# Substitutions in a minibinder against RsfS

The target is ribosomal silencing factor RsfS from the Bacteroidota/Chlorobiota group.

Target sequence: MKPRSSKTLAINIAKIASEKLASTILILELKNVESAPADYFVICSTHSQPQTKSVFDEIYYQIKNLGITLPKIEGLDSLDWILLDYFDVVVHVMTEEARNFYKLEKLWSDAKFFTLDEENKPISFKRENLKKMFSAPTV

Starting binder: MTRKERHELMIDVYKLPMGLFEEVKEVEKEVEENGFSEEALEKLKEILRRYQKKAQELLEEAKKLAQ

Co-folded model of the target and the binder:
Amino acid sequence: MKPRSSKTLAINIAKIASEKLASTILILELKNVESAPADYFVICSTHSQPQTKSVFDEIYYQIKNLGITLPKIEGLDSLDWILLDYFDVVVHVMTEEARNFYKLEKLWSDAKFFTLDEENKPISFKRENLKKMFSAPTV
Amino acid sequence: MTRKERHELMIDVYKLPMGLFEEVKEVEKEVEENGFSEEALEKLKEILRRYQKKAQELLEEAKKLAQ
Repeated sequence: MKPRSSKTLAINIAKIASEKLASTILILELKNVESAPADYFVICSTHSQPQTKSVFDEIYYQIKNLGITLPKIEGLDSLDWILLDYFDVVVHVMTEEARNFYKLEKLWSDAKFFTLDEENKPISFKRENLKKMFSAPTV
Repeated sequence: MTRKERHELMIDVYKLPMGLFEEVKEVEKEVEENGFSEEALEKLKEILRRYQKKAQELLEEAKKLAQ
């Protein structure tokens, strides 16, 4: 069924990323952030450049088949960080290396954060847990 | 600044670190294969200078949009 809201679109994209085994999937709701440039971000991690391409391809294919206007795309040259711009929803598919290096979600720490549970349903994610996601092991 | 302008500026802002990451990784591959050299150092310096200039130009465009 075609998503009728930016929230439903973001959730659908996150589910597709999960089906392609992307990890650390976060949905950032920006509607409550003053002067926000979009309604939602979807950020997910991959283990490799080939997986980044695979996740991108599946999102692009499935969302197109729902009748959604095609996104603007950046980052296809290296496959370390692909951005899909659906205007109200912006998707970041990043290798773990790129994700850990840039930590985009820290820039938007005032957003509401959601992740997917084991049944791929959105559940709240407390932003104070961001440090746990990016902490390096102590030697 | 309109929402469309803020959105487009955000995309342009993200393109900077995306491109920088890509170009630095290319030099890292070269160093892994061939060892660190003066040529590799000069490539890194040139990349950083270009991206500093790109960031400054983007900041000036953002100031124009905000008046």

All structures here are modeled, so every effect on binding is a prediction and not a measurement.

## R3->G and E22->D

How does the binder fare with these two shorter residues in its first helix?

It is inferior by the score to the starting design, which serves as the baseline. Binder R3 forms salt bridges with target loop residues D39 and D88 and rests on A38, while E22 hydrogen-bonds to target S78. Glycine has no side chain and aspartate has less reach, but the mutant's placement is too uncertain to show what is lost.

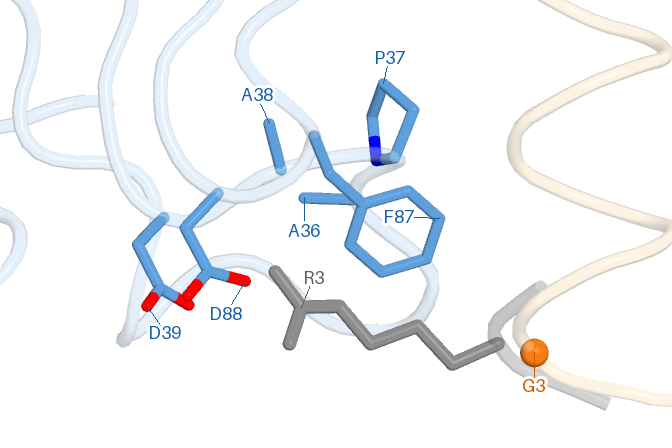
R3->G near target A38, D39 and D88, with the old side chain gray, the new one orange and target residues blue. These views use one predicted model apiece and draw its polar contacts as dashes; a bond that most other predictions lack is treated as absent in the text.

## H7->R and Y14->F

What follows from a longer side chain at binder position 7 and a missing hydroxyl at 14?

Predicted affinity falls. In the baseline, H7 hydrogen-bonds to target D85 and the backbone of P37 and F87, an arrangement arginine may struggle to copy. Binder Y14 lies against target F41, W81, L83, H92 and L104 and hydrogen-bonds to W108. No reliable binding mode emerges, and either substitution could be responsible.

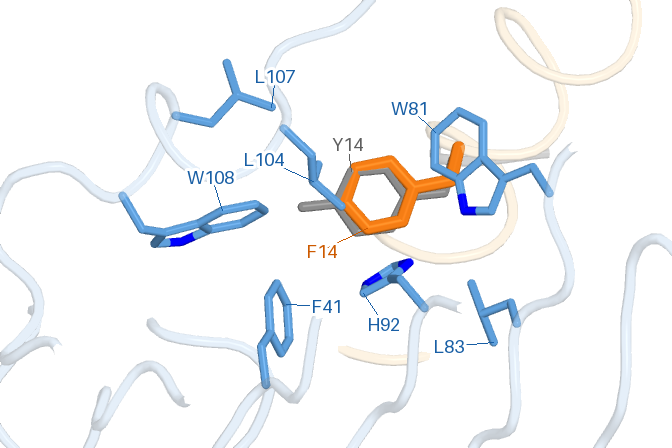
Y14->F among target F41, W81, L83, H92, L104 and W108.

## M18->F and K25->Y

How do two aromatic replacements affect the binder?

The mutant is inferior by the score. Binder M18 fits against target strand residues E74, W81 and L83, and K25 pairs with target D80. Tyrosine cannot form that salt bridge, and a rigid ring may fit less well than flexible methionine, though the model gives no dependable arrangement to check.

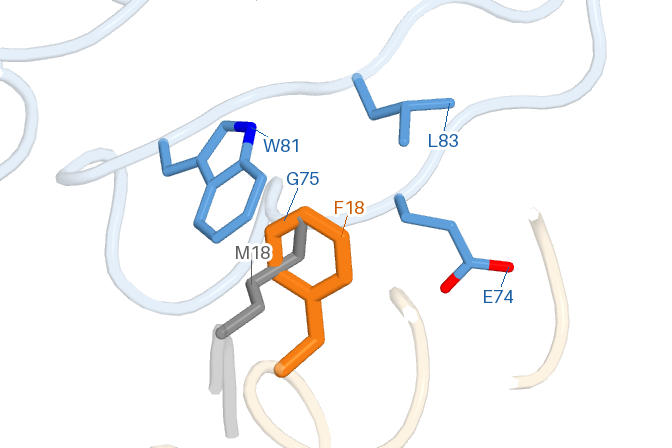
M18->F beside target E74, W81 and L83.

## R6->H and M10->L

What do histidine and leucine do at these binder positions?

Predicted affinity barely moves, so the baseline stays. H6 keeps arginine's hydrogen bond to the target's S35 backbone and shifts its packing to P37. L10 retains methionine's contacts with target P37 and F41 and adds W108. Weaker engagement of binder Y14 and F21 may offset that gain.

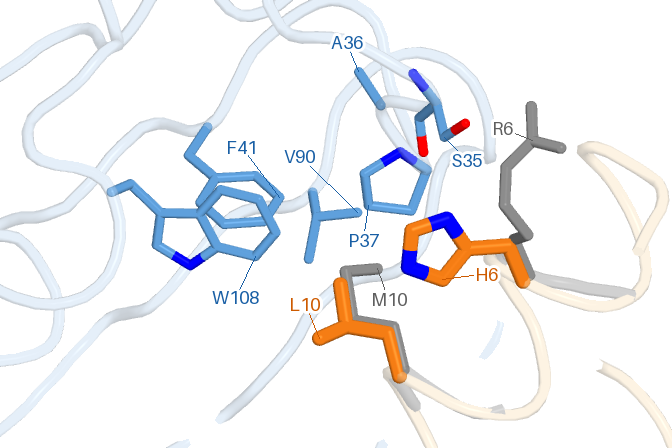
M10->L and R6->H with target S35, P37, F41 and W108.

## I11->V and M18->S

What happens when two hydrophobic binder side chains shrink?

Predicted affinity falls steeply. Binder I11 covers target L83 and D85, and M18 also touches L83. Small, polar serine could leave the target's W81 and L83 poorly covered, but the mutant cannot be placed with confidence and the two effects are not separated.

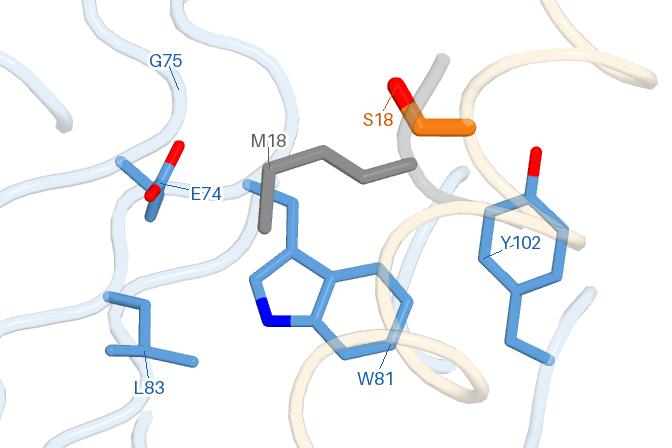
M18->S near target E74, W81 and L83.

## H7->N and E22->D

How does the binder respond to two smaller polar residues?

By the score it is inferior, with no trustworthy model of the complex. Asparagine can hydrogen-bond, yet may not span target P37, D85 and F87 as the histidine ring does. Aspartate may also fall short of target S78, so the cause is unresolved.

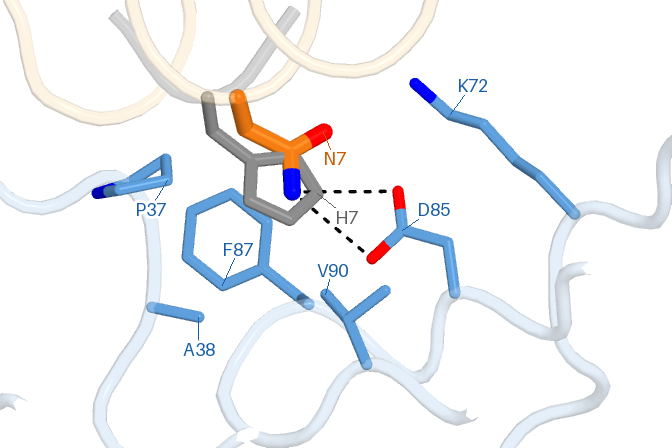
H7->N beside target P37, D85 and F87.

## H7->N and M18->W

What if asparagine at binder position 7 comes with tryptophan at 18?

This mutant is far inferior by the score, and its position on the target is uncertain. Besides any disturbance to H7's hydrogen bonds, the bulky indole may not fit where methionine meets target E74, W81 and L83.

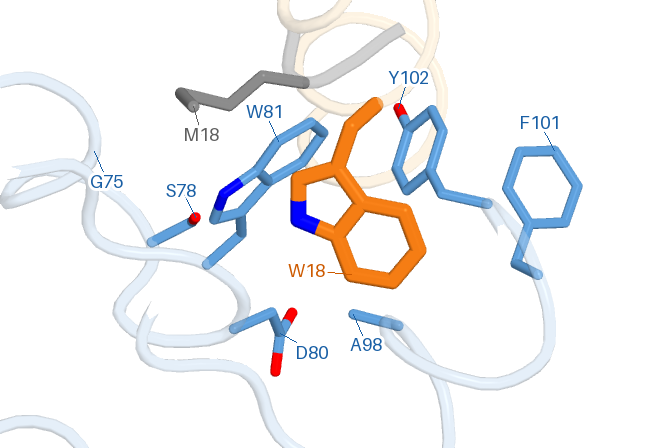
M18->W with target S78, D80, W81, F101 and Y102.

## V13->G and E22->Q

What comes of removing one binder side chain and neutralizing another?

Predicted affinity rises sharply, and both substitutions enter the baseline. Position 13 makes no lasting target contact before or after, and Q22 hydrogen-bonds to target S78 just as glutamate does. Removing a negative charge near target D77 and D80 may help.

The helix also seems to resettle. Binder Y14 trades target W81 for Y102 and L20 gains target F101, while M18 leaves target L83 and P17 loses a backbone hydrogen bond to target Y102. Neither substitution can be credited alone.

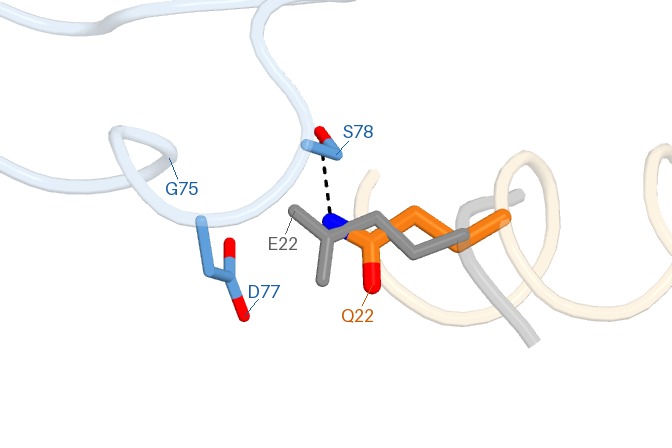
E22->Q near target G75, D77 and S78.

## R3->M and Q22->I

How do hydrophobic residues perform at these two polar binder positions?

Predicted affinity falls a long way. M3 still touches target A38 but has no salt bridges to D39 and D88. I22 touches target S78 without a hydrogen bond. Binder Y14 and L20 also lose their new contacts with target Y102 and F101, so the cost may reflect a shift of the whole helix.

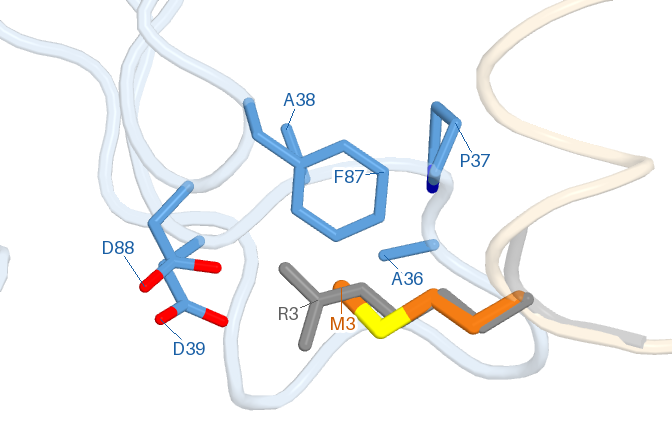
R3->M beside target A38, D39 and D88.

## M10->I and Q22->H

What is the effect of a branched residue at binder position 10 and a ring at 22?

The mutant proves inferior by the score. I10 keeps target P37 and reaches W108 but loses F41, which both methionine and leucine touch, perhaps because it branches close to the backbone. H22 meets target S78 without a hydrogen bond, and binder R3 slips off target A38.

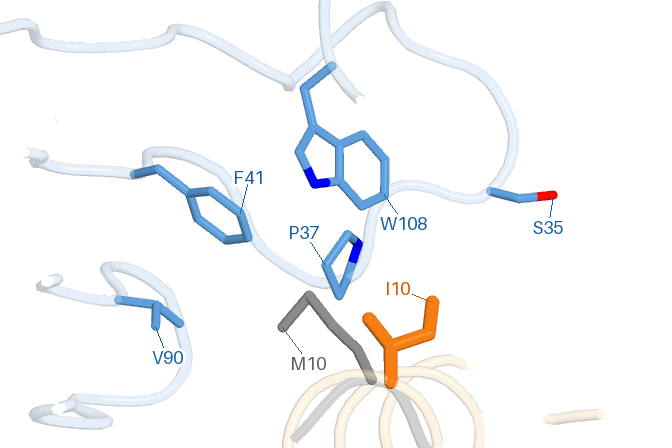
M10->I among target P37, F41 and W108.

## Q22->N and K53->R

What do these conservative substitutions, one in each binder helix, produce?

Predicted affinity falls. N22 preserves the hydrogen bond to target S78, and position 53 stays clear of the target, so the direct contacts do not explain it. Binder Y14 returns from target Y102 to W81, and L20 leaves target F101, which may contribute.

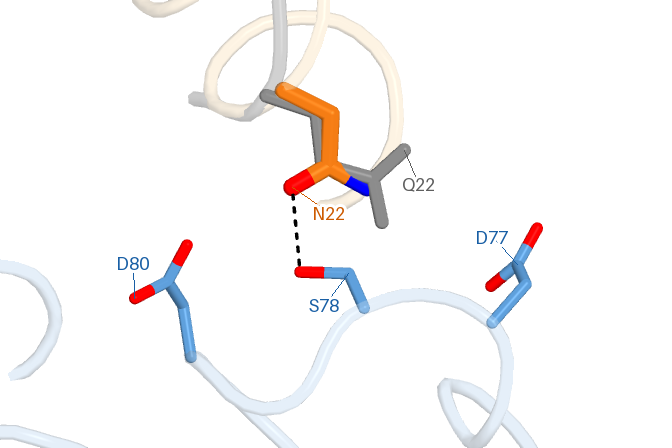
Q22->N near target D77, S78 and D80.

## K4->W and R6->K

How does the binder fare with tryptophan and lysine near its N-terminus?

The result is inferior by the score. W4 lies against target F87, which lysine only grazes, but K6 loses arginine's hydrogen bond to the target's S35 backbone. Binder E8 gains a salt bridge with target K72 while nearing the like-charged D85. Binder Y14 and L20 again lose target Y102 and F101. Together, the losses apparently outweigh the added aromatic contact.

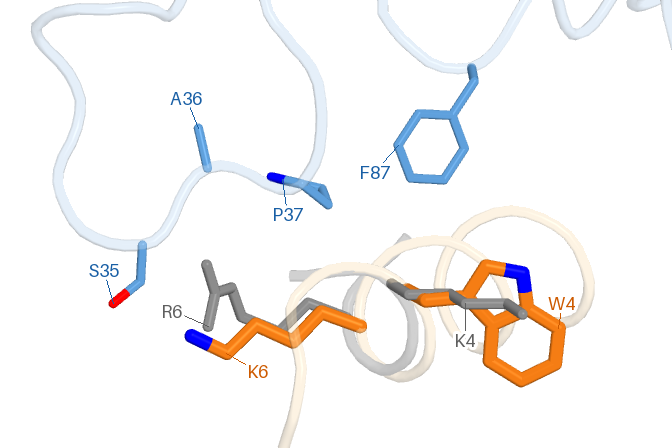
R6->K and K4->W with target S35, P37 and F87.

## Y14->N and P17->A

What follows when the binder's mid-helix tyrosine and proline are replaced?

Predicted affinity rises, and this mutant becomes the baseline. N14 touches only target L83, giving up tyrosine's packing against F41, H92, Y102 and L104 and its hydrogen bond to W108. A17 keeps proline's contacts with target W81 and Y102. Binder M18 regains target L83, and E8 pairs with target K72.

The reduced contact at position 14 does not explain the gain. Alanine restores the backbone hydrogen-bond donor that proline lacks and may regularize the helix, but neither substitution is tested alone.

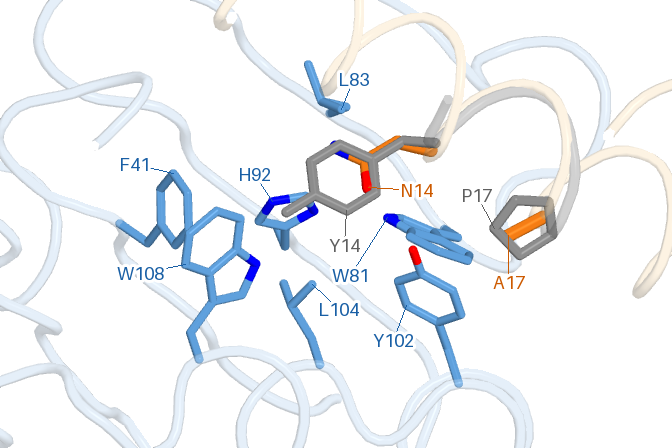
Y14->N and P17->A with target F41, W81, L83, Y102 and W108.

## Q22->N and L48->K

On this baseline, what does asparagine at binder position 22 do alongside lysine at 48?

The two designs are about level by the score, and the baseline stays. Q22 now rests on target S78 without a hydrogen bond, so there may be little to lose when N22 merely brushes target S78 and D80. Position 48, in the second helix, makes no steady target contact.

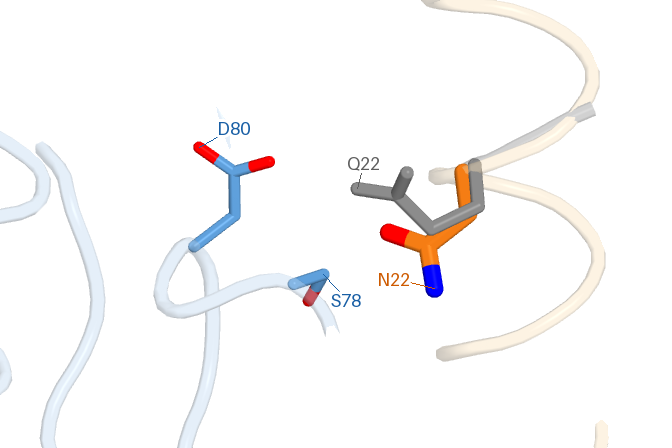
Q22->N beside target S78 and D80.

## E28->R and K63->E

What does reversing two binder charges do?

Predicted affinity is essentially unchanged. R28 turns a like-charge encounter with target E97 into a salt bridge, and position 63 lies away from the interface. Water may screen this pair at the edge of the site, leaving little net benefit.

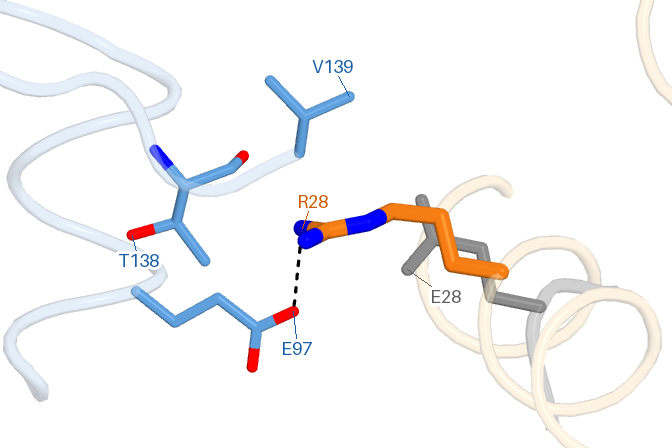
E28->R near target E97, T138 and V139.

## E8->D and K63->E

What if glutamate at binder position 63 accompanies a shorter acid at 8?

The mutant roughly ties with the baseline by the score. D8 loses the salt bridge to target K72, and E63 again makes no lasting contact. That bridge therefore seems to contribute little.

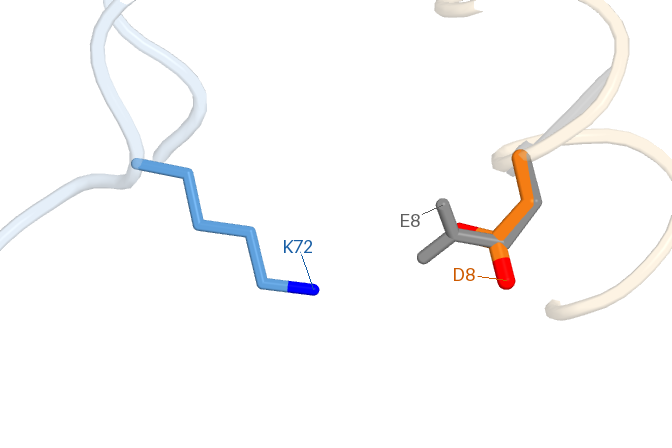
E8->D beside target K72.

## R3->N and Q22->I

How does the binder fare with an amide at position 3 and isoleucine at 22?

Predicted affinity holds about steady. N3 gives up target A38 and the salt bridges to D39 and D88, and only skims F87. I22 rests on target S78 as glutamine does. The bridges appear dispensable here, which cautions against blaming their loss alone for the earlier declines.

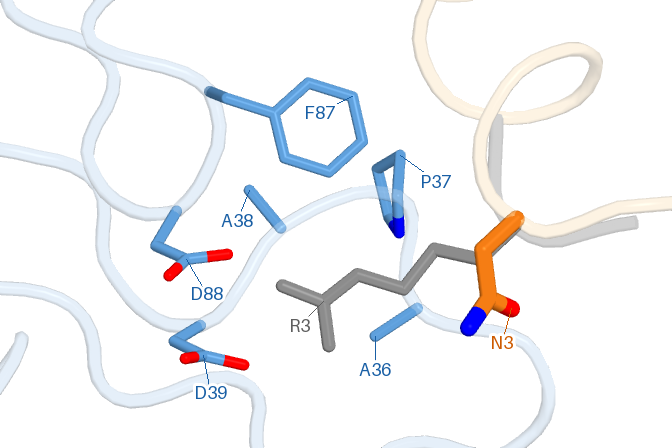
R3->N near target A38, D39, F87 and D88.

## A17->V and K43->R

What comes of enlarging binder residue 17 and swapping a basic residue in the second helix?

The score shows no clear difference. V17 adds target F101 to alanine's contacts with W81 and Y102, and binder N14 gains a hydrogen bond to Y102. Position 43 stays off the target. Valine's lower helix propensity may cancel the extra contacts.

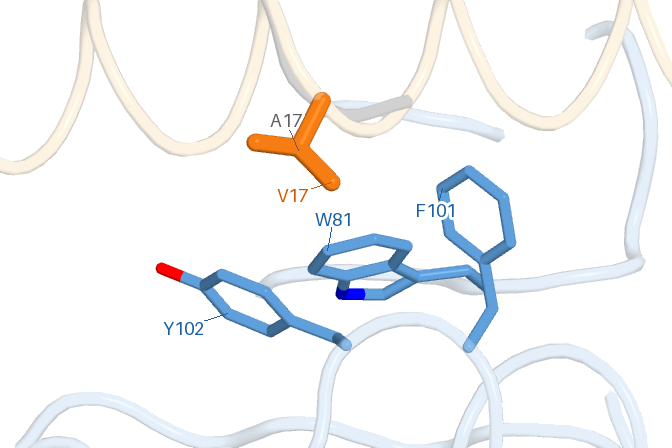
A17->V among target W81, F101 and Y102.

## I11->V and G13->S

What happens when binder residue 11 shrinks and residue 13 gains a side chain?

Predicted affinity stays much the same, and neither substitution is kept. V11 loses target L83 and scarcely reaches D85, while S13, like glycine, only grazes target Y102. This tolerance points toward M18->S in the earlier pairing with I11->V, although the baseline has since changed.

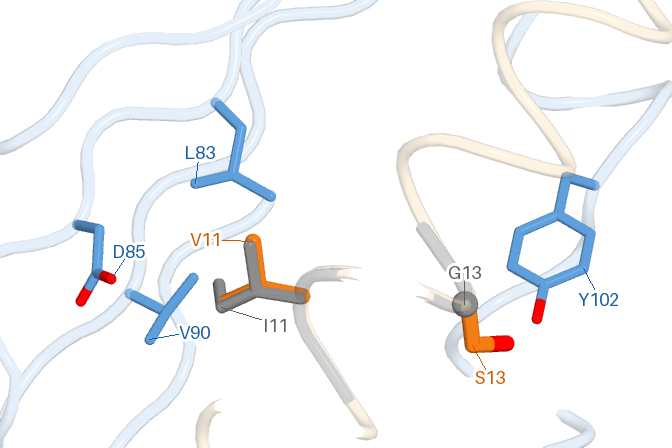
I11->V and G13->S with target L83, D85 and Y102.

## The best design and what RsfS favors

The best design carries V13->G, Y14->N, P17->A and E22->Q. It is far superior to the start by the score, and its interface is modeled with confidence.

Final binder: MTRKERHELMIDGNKLAMGLFQEVKEVEKEVEENGFSEEALEKLKEILRRYQKKAQELLEEAKKLAQ

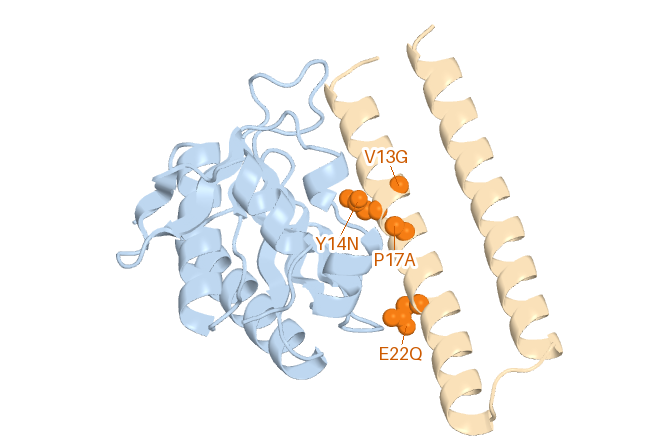
The whole final complex, with the target pale blue, the binder pale orange and side chains that differ from the start as orange spheres.

The predictions favor a single helix that combines polar contacts to the target's loops with hydrophobic packing on its strands and aromatic residues. Because every mutant carries two substitutions, individual preferences are inferences.

Binder H7 and M18 look most worth keeping: histidine for hydrogen bonds to target D85 and the nearby loop backbone, and flexible methionine for target W81 and L83. Every mutant replacing either lacks a reliable binding mode. Binder position 6 suits arginine or histidine, which bond to the target's S35 backbone, and position 10 suits methionine or leucine against target P37 and F41.

Around target W81, F101 and Y102, the models favor alanine or valine at binder position 17, with L20 and F21 supplying hydrophobic cover. Small residues suit 13, asparagine suffices at 14, and an uncharged residue is favored at 22. Binder K15 and K25 complement target E74 and D80, though neither is tested alone. Salt bridges from binder positions 3, 8 and 28 seem optional in the final background.

The predictions argue against aromatic rings or serine at binder position 18, replacements for H7, lysine at 6, isoleucine at 10, an acid at 22 and, tentatively, proline at 17.